Antibody variants against a bacterial DUF4248 domain-containing protein

The surface covered by this antibody Fv lay on a bacterial DUF4248 domain-containing protein. It combined a helical patch of hydrophobic and polar side chains with two acidic loops, one at each end of the target chain.

Target sequence: MEDEPVFRIRTYRKKELAHLYCPDITERCAIRTLTHWIKLNKELYAALLHTGYTPRARTFVPKQVSIIVRYLDEP

Starting antibody: VH: QVQLVQSGAEVKKPGASVKVSCKASGYSFEAGSMHWVRQAPGQGLEWIGYIQIQHGIPYYNQKFKNRVTMTRDTSTSTAYMELSRLRSEDTAVYYCARTEYREEIGRNIIDIWGQGTTLTVSS VL: DIQMTQSPSSLSASVGDRVTITCKASQSLLLNGNNWLNWYQQKPGKAPKLLIYAASYLESGVPSRFSGSGSGTDFTLTISPVQAEDFATYYCQQNWSKPTTFGAGTKLELK

A model of the two together, with the target as the first chain:
């Protein structure tokens, strides 16, 4: 395969980012999984809530994406 | 004091498997990833893959994808790498290495390595 | 995969010298304003130790005689002045893409 860059920090739809973390399951299941991981990590969840995140969010802005990869590493 | 302590040296025959452990202390084990890197005698460093600790999702170098399994046990703060169908070419020192976030660049970087586990594969 | 070419493969220096080790990537390592190239030191029988991250950031606790520079494909680790404890092998690493890859190493021998 041709070389690809590591994970880019940009705006993602939640389903897009969840699929990157969990490529072997459905997007619906990936979304639920990522949402669950965020809630289980108290430091991550608190940092995201500070930015205005809610579990119903459909999109992560670049700052939120950088917070996620800080705690969950890059997909 | 951040520390990664690996299991002891292993001697194996071709076709066998090995499972190396890496016990972490001095930091929040669930906060990042654990990488595995090997070094054959007199050679450079070769990346095997990493596992995201909180969720147990591994990402493997394609060279090893069919022979390597990475797992972890968060209750004991221990990461594991198992390599199967061993060959003489797998003789190497195997290192675990953790990541930590660097604010200046906004990214997790491998900063602390375990002491290494010597694997010898010979008839 | 990104190939990392280090030169020289080995060199000898005296205490007090200025030493330059180079690392060339098969493609640019610039992404999001940073060059994703790290430098590690490895002494015989020991694990690698991080010296420099993102081409030019000095790791905490690493002496200021170590410095990193370069951008894109060409990178340099400079040690000035060389000390007796700097006898080791030095590796560059790219983490621009997976798999992350290392150079073959440069062995610094003190005279």
């Amino acid at each position: 395969m041709e070389d690809e860059p590591v994970f880019r920090i940009r705006t993602y739809r939640k389903k897009e980012l969840a699929h990157l973390y969990c490529p072997d399951i459905t997007e619906r299941c990936a979304i639920r999984t990522l949402t669950h991981w965020i809630k289980l990590n108290k430091e991550l969840y608190a940092a995201l809530l500070h930015t205005g995140y809610t579990p119903r969010a459909r999109t992560f802005v670049p700052k939120q994406v950088s917070i996620i990869v800080r705690y969950l590493d890059e997909p | 004091q951040v520390q990664l302590v690996q299991s002891g040296a292993e001697v194996k025959k071709p076709g066998a498997s090995v499972k190396v452990s890496c016990k972490a202390s001095g930091y929040s084990f669930e906060a990042g990833s654990m990488h595995w890197v090997r070094q054959a005698p007199g050679q450079g460093l070769e990346w095997i893959g990493y596992i995201q600790i909180q969720h147990g999702i591994p990402y493997y170098n394609q060279k090893f994808k069919n022979r390597v399994t990475m797992t972890r046990d968060t209750s004991t703060s221990t990461a594991y790498m198992e390599l199967s169908r061993l060959r003489s070419e797998d003789t190497a020192v195997y290192y675990c290495a953790r990541t930590e976030y660097r604010e200046e660049i906004g990214r997790n970087i491998i900063d602390i390595w375990g002491q290494g586990t010597t694997l010898t594969v010979s008839s | 995969d990104i190939q990392m070419t280090q030169s020289p493969s080995s060199l000898s220096a005296s205490v007090g010298d200025r030493v330059t080790i180079t690392c060339k990537a098969s493609q640019s390592l610039l992404l999001n304003g940073n060059n994703w190239l790290n430098w590690y030191q490895q002494k015989p029988g020991k694990a690698p130790k991080l010296l420099i991250y993102a081409a030019s950031y000095l790791e905490s606790g690493v002496p200021s005689r170590f410095s990193g520079s370069g951008s894109g494909t060409d990178f340099t680790l400079t040690i000035s002045p060389v000390q007796a404890e700097d006898f080791a092998t030095y590796y560059c690493q790219q983490n621009w893409s997976k798999p992350t890859t290392f150079g073959a190493g440069t062995k610094l021998e003190l005279k």

All structures and binding effects described here were computed and would need experiments to confirm them. Numbering is sequential along each chain. Antibody residues are labelled heavy or light, and all others belong to the target. Each mutant was built on and compared with the template, the best design so far.

1. Heavy Ser33Arg/Tyr50Lys replaced residues that hydrogen-bonded to target Asp73 and the Glu74 backbone, respectively. Predicted binding was reduced. No reliable pose emerged to show why, but adding positive charge near these acidic residues was evidently not enough.

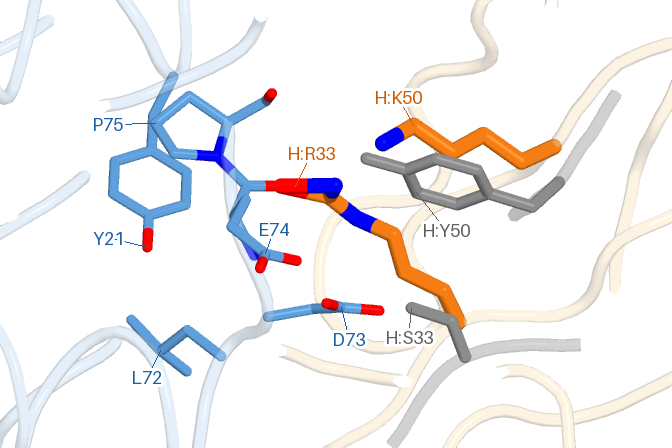
Heavy Ser33Arg/Tyr50Lys is shown near target Asp73 and Glu74, with old side chains gray, new ones orange and target residues blue. The close-ups each come from a single predicted structure, whose polar contacts are dashed; only those that persist from model to model count as bonds in the text.

2. Heavy Tyr101Asn was combined with light Gln27Arg/Leu31Tyr. The old tyrosine had rested against target Arg70, the glutamine had grazed Asp3, and the leucine had covered Pro5. This mutant scored below the template. Its placement was uncertain, and no single change could be blamed.

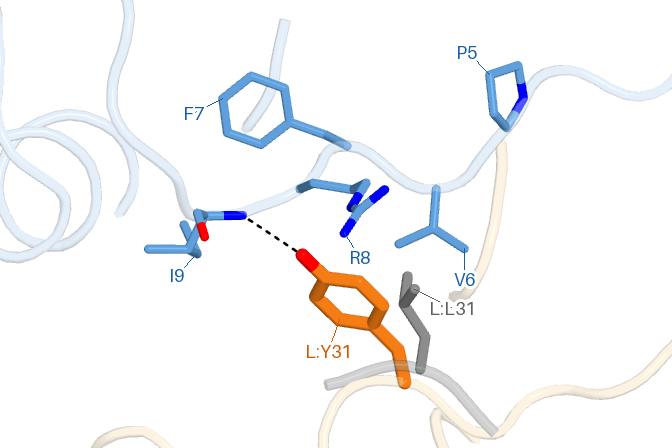
Light Leu31Tyr is shown beside target Pro5 through Ile9.

3. Heavy Ala31Asp and light Leu31Ser altered a faint contact with target Arg70 and Tyr71 and the packing against Pro5, respectively. Predicted binding was much weaker. Both sites became more polar, but without a dependable pose the cause remained open.

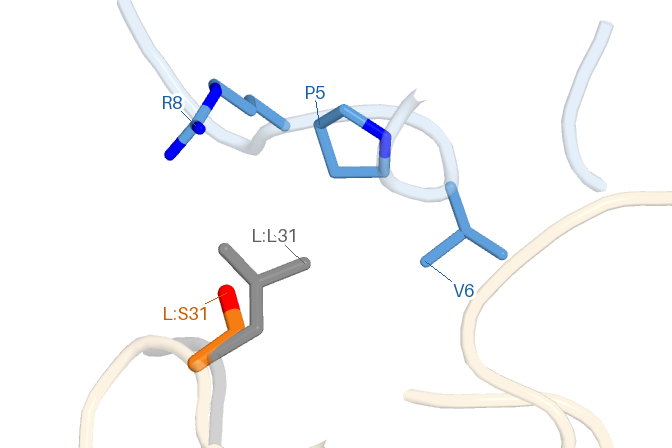
Light Leu31Ser is laid onto the template's pose near target Pro5, Val6 and Arg8.

4. Heavy Gln52Lys/His55Ile came with light Trp96Tyr. The glutamine had touched target Asp73 and hydrogen-bonded to the Leu72 and Glu74 backbones, while the histidine lay against Trp37. The antibody's tryptophan had covered Glu4 and Pro5 and shared a backbone hydrogen bond with Val6. Predicted binding was greatly improved, and this mutant became the template. Heavy Lys52 ran along Asp73, Glu74 and Pro75, heavy Ile55 met both Tyr21 and Trp37, and light Tyr96 kept the Pro5 and Val6 contacts. Lysine plausibly suited the acidic loop and isoleucine the aromatic patch, although no change was tested alone.

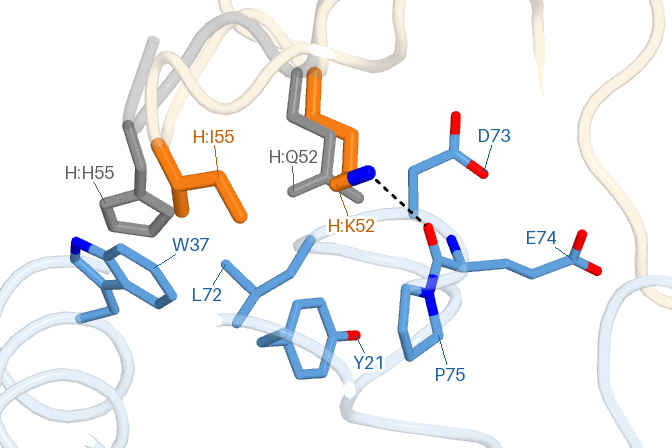
Heavy Gln52Lys/His55Ile is shown with target Tyr21, Trp37 and Leu72 through Pro75.

5. In heavy Gln54Phe/Tyr101Phe/Arg107Gln, the old glutamine had hydrogen-bonded to target Asn41 and touched Leu72, the tyrosine had met Arg70, and the arginine had formed a salt bridge with Glu74. Together the changes were predicted to diminish binding. Heavy Phe54 added contacts with Trp37 and Leu40, and heavy Phe101 stayed on Arg70, but heavy Gln107 found no lasting partner. The lost polar interactions may have outweighed the extra packing.

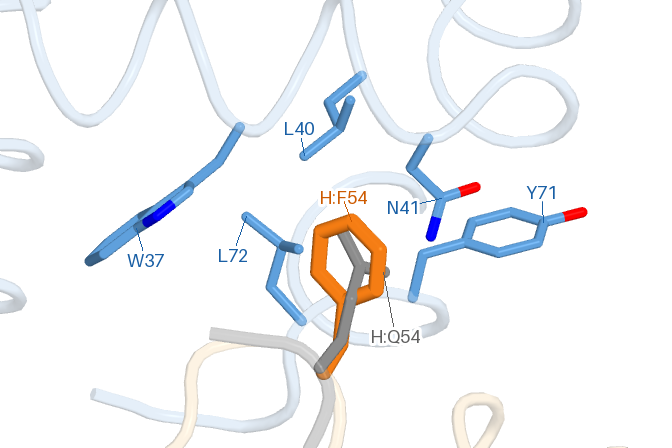
Heavy Gln54Phe is shown among target Trp37, Leu40, Asn41 and Leu72.

6. Light Thr100Tyr enlarged a residue that had no consistent contact with the target. Predicted binding was essentially unchanged, and the template was retained. The tyrosine only brushed Glu74, and contacts gained and lost elsewhere may have cancelled out.

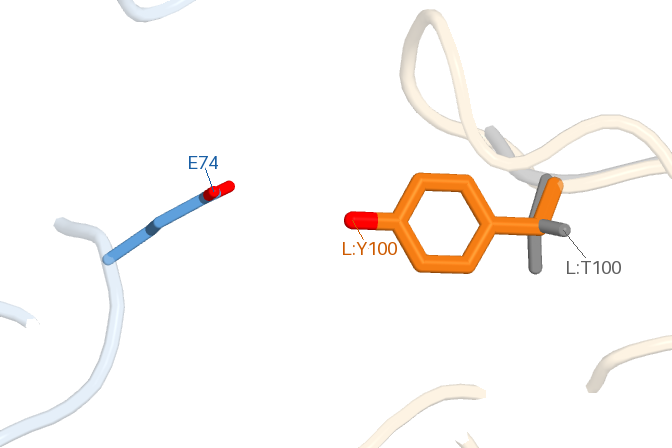
Light Thr100Tyr is shown near target Glu74.

7. Heavy Thr99Ser was paired with light Tyr96Leu. The threonine had scarcely reached target Asp73, whereas the tyrosine lay on Pro5 and shared a backbone hydrogen bond with Val6. Predicted binding was weaker. Heavy Ser99 remained marginal, and light Leu96 touched Val6 without that bond. An aromatic ring may have seated this loop better, though the two changes were not separated.

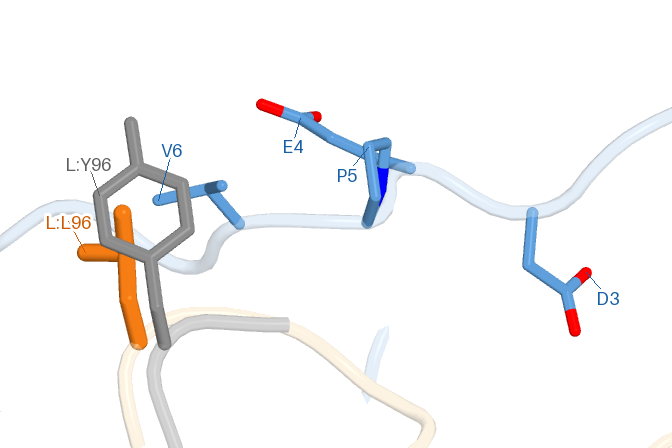
Light Tyr96Leu is shown beside target Asp3 through Val6.

8. Heavy Ile55Leu/Arg107Tyr and light Tyr96Ile replaced, in order, the partners of target Tyr21 and Trp37, of Glu74, and of Pro5 and Val6. The mutant scored far below the template. Heavy Leu55 kept its aromatic neighbours and added Leu72, but heavy Tyr107 hardly reached Glu74, and light Ile96 merely rested on Val6. Losing both the salt bridge and the backbone hydrogen bond was a likely cost.

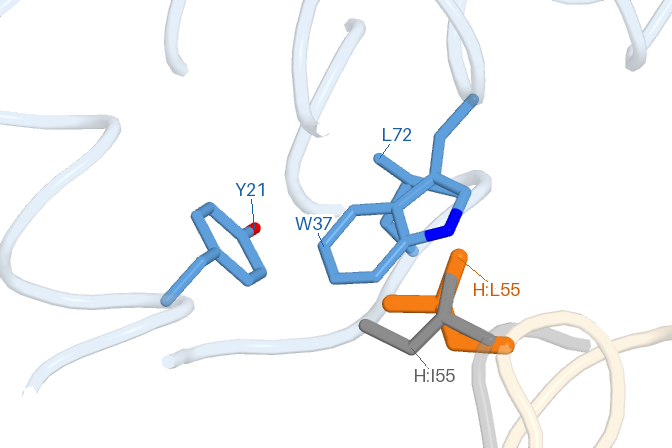
Heavy Ile55Leu is shown with target Tyr21, Trp37 and Leu72.

9. Heavy Arg107Ala changed only the residue that lay against target Glu74 and paired with its charge. Predicted binding was reduced. Alanine, short and neutral, made just a glancing contact, which suggested that the arginine's reach and charge mattered in their own right.

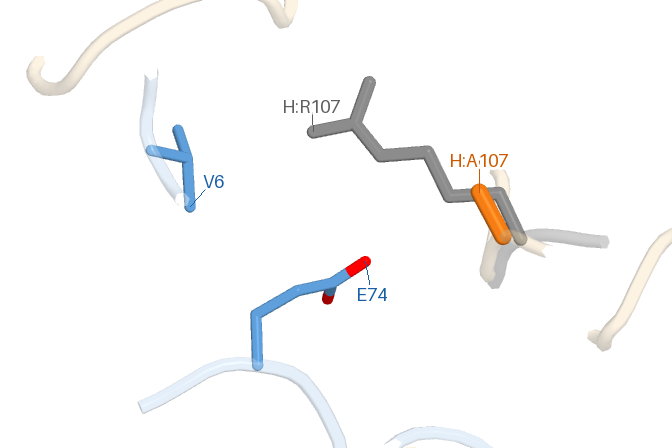
Heavy Arg107Ala is shown with target Val6 and Glu74.

10. Heavy Thr99Val and light Leu31Ala replaced a threonine at the fringe of target Asp73 and a leucine on Pro5. The pair was predicted to boost binding greatly and was carried forward in the template. Heavy Val99 had no persistent target contact, while light Ala31 settled against Val6. Elsewhere, heavy Ser28 bonded to Glu43, heavy Ala31 met Tyr71, and heavy Gly32 formed a backbone hydrogen bond with Arg70, although heavy Glu103 lost its salt bridge to that residue. The benefit was probably indirect, arising from a closer fit of the first heavy-chain binding loop, and could not be assigned to either change.

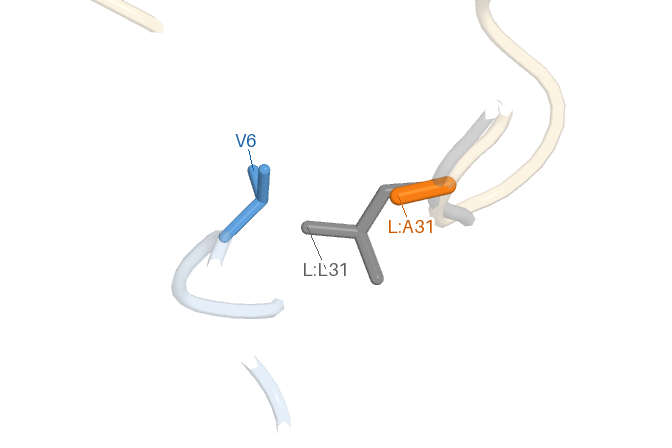
Light Leu31Ala is shown near target Val6, with the earlier antibody laid onto the mutant's pose.

11. Heavy Tyr101Asn, this time alone, removed a ring that now lay across target Ser66, Val69 and Arg70. Predicted binding was sharply reduced. The asparagine hydrogen-bonded to Asp73, but the antibody shifted and heavy Gly32 lost its backbone bonds. A small polar group apparently could not replace broad packing against the helix.

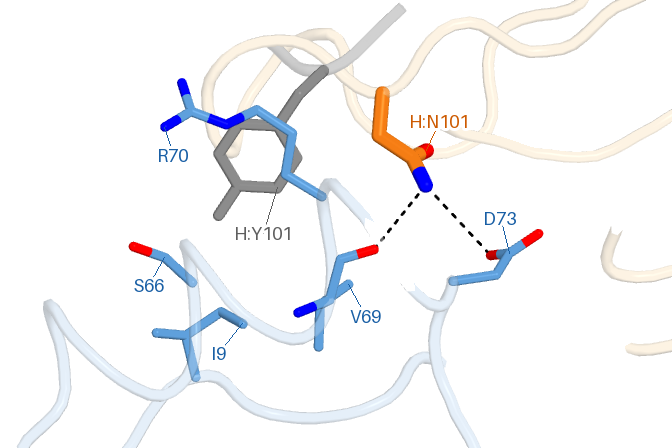
Heavy Tyr101Asn is shown with target Ser66, Val69, Arg70 and Asp73.

12. Heavy Arg107Thr shortened the side chain that touched target Val6 and formed the salt bridge with Glu74. This mutant scored far below the template. Threonine still hydrogen-bonded to Glu74, but contacts made by heavy Ser28, Ala31 and Gly32 were lost. As with alanine, a short neutral residue seemed a poor substitute for a long charged one.

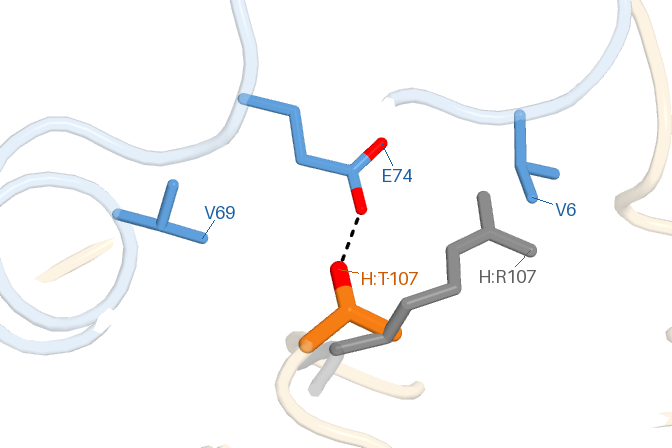
Heavy Arg107Thr is shown near target Val6, Val69 and Glu74.

13. Heavy Ser33Phe/Tyr101Lys exchanged the serine bonded to target Asp73 and the tyrosine spanning Ser66, Val69 and Arg70. Predicted binding was much weaker. In an altered pose, the phenylalanine touched Tyr71, Leu72 and Asp73, while the lysine sat close to the positive Arg70. Charge repulsion, lost helix packing and the missing serine bond could all have contributed.

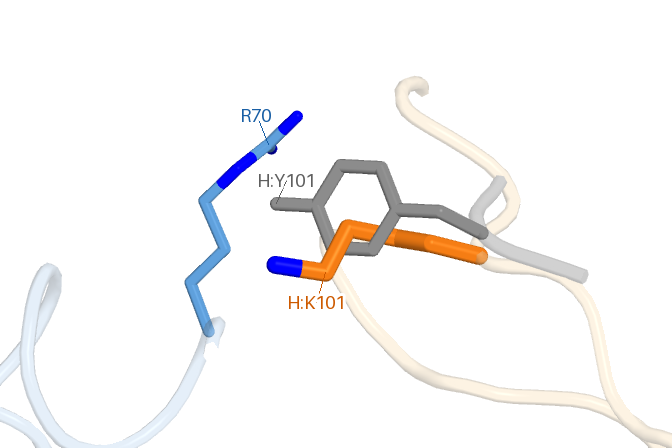
Heavy Tyr101Lys is shown near target Arg70, with the earlier antibody laid onto the mutant's pose.

14. Heavy Gln54Leu replaced a glutamine that by now touched target Asn41 and Leu72 without a hydrogen bond. Predicted binding was stronger, making this mutant the template. Leucine kept both contacts and added Leu40, while heavy Glu30 bonded to Asn41 and heavy Lys52 to the Leu72 backbone. A nonpolar side chain probably suited the two target leucines better than an amide did. Phenylalanine had also reached Leu40, but its companion changes obscured its effect.

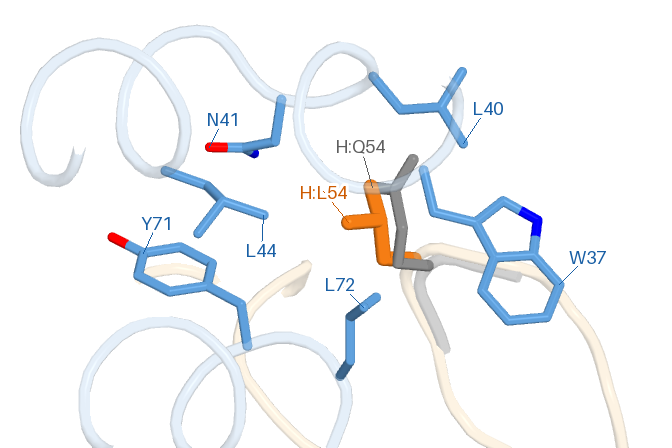
Heavy Gln54Leu is shown among target Leu40, Asn41, Leu44 and Leu72.

15. Heavy Leu54Lys/Ile55Tyr altered the leucine lying on target Leu40, Asn41 and Leu72 and the isoleucine against Trp37. The changes were predicted to diminish binding markedly. The antibody moved, and although the tyrosine touched Trp37 and Leu72 and bonded to the Trp37 backbone, the lysine only skimmed Leu40 and Asn41. A charge was probably ill suited to this largely hydrophobic patch, and the bulkier ring may have added to the displacement.

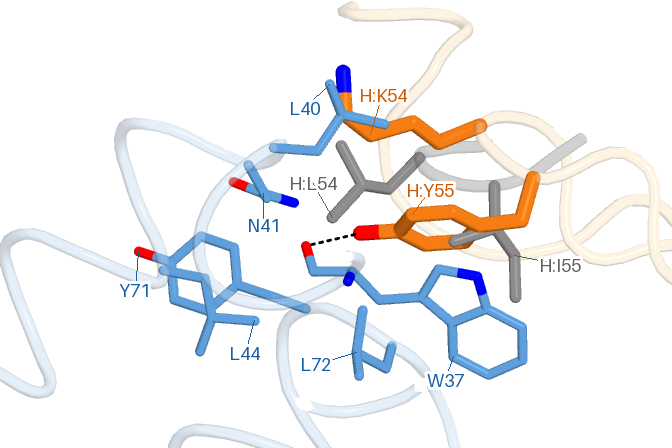
Heavy Leu54Lys/Ile55Tyr is shown with target Trp37, Leu40, Asn41 and Leu72.

16. Heavy Gly32Phe added a side chain where the antibody backbone hydrogen-bonded to the backbones of target Arg70 and Tyr71. Predicted binding was reduced. Phenylalanine made no stable contact, and the nearby bonds to Glu43 and Asn41 also disappeared. Glycine's small size and flexibility probably allowed the two backbones to meet.

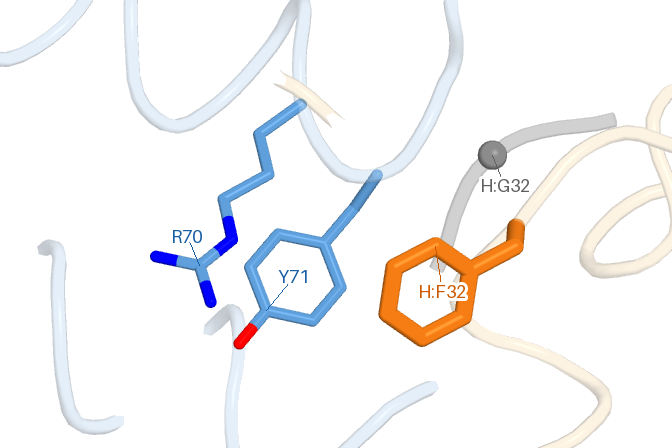
Heavy Gly32Phe is shown beside target Arg70 and Tyr71.

17. Heavy Ser33His/Lys52Val replaced the serine bonded to target Asp73 and the lysine bonded to the Leu72 and Glu74 backbones. The mutant scored far below the template. Histidine bonded to the Arg70 backbone and lay along Tyr71 through Asp73, valine touched only Leu72, and heavy Gly32 lost its backbone bonds. Crowding by the ring and loss of the lysine's bonds were both plausible causes.

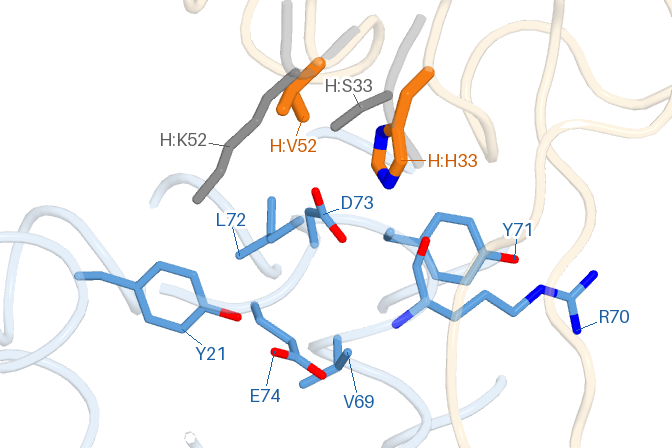
Heavy Ser33His/Lys52Val is shown with target Tyr21 and Val69 through Glu74.

The best design overall was mutant 14, which carried heavy Gln52Lys/Gln54Leu/His55Ile/Thr99Val and light Leu31Ala/Trp96Tyr. Its predicted binding was far stronger than that of the starting antibody, and its interface was modelled with confidence.

Final antibody: VH: QVQLVQSGAEVKKPGASVKVSCKASGYSFEAGSMHWVRQAPGQGLEWIGYIKILIGIPYYNQKFKNRVTMTRDTSTSTAYMELSRLRSEDTAVYYCARVEYREEIGRNIIDIWGQGTTLTVSS VL: DIQMTQSPSSLSASVGDRVTITCKASQSLLANGNNWLNWYQQKPGKAPKLLIYAASYLESGVPSRFSGSGSGTDFTLTISPVQAEDFATYYCQQNYSKPTTFGAGTKLELK

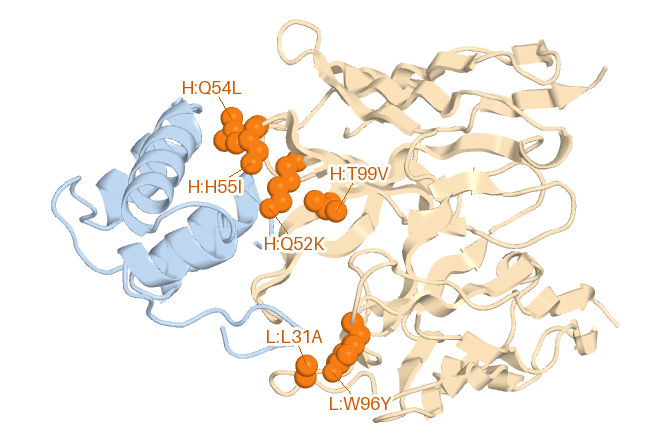
The final complex is shown with the target pale blue, the antibody pale orange and side chains that differ from the start as orange spheres.

The predictions favored a binder that matched each part of this surface with its own chemistry. Single changes gave the clearest evidence: a long, positive arginine at heavy 107 for target Glu74, an aromatic tyrosine at heavy 101 across Ser66, Val69 and Arg70, a nonpolar leucine at heavy 54 against Leu40 and Leu72, and glycine at heavy 32 where the backbones met.

Other preferences rested on combined changes and were less certain. The models favored a small hydrogen-bonding serine at heavy 33 for target Asp73, lysine at heavy 52 along the adjoining backbone, and isoleucine at heavy 55 on Trp37. They also favored an aromatic residue at light 96 over Pro5, and alanine at light 31 together with valine at heavy 99.

The predictions argued against neutral replacements at heavy 107, asparagine or lysine at heavy 101, bulk at heavy 32 or 33, lysine at heavy 54 and branched aliphatic residues at light 96. They generally favored added packing only when the salt bridge to target Glu74 and the neighbouring backbone hydrogen bonds survived.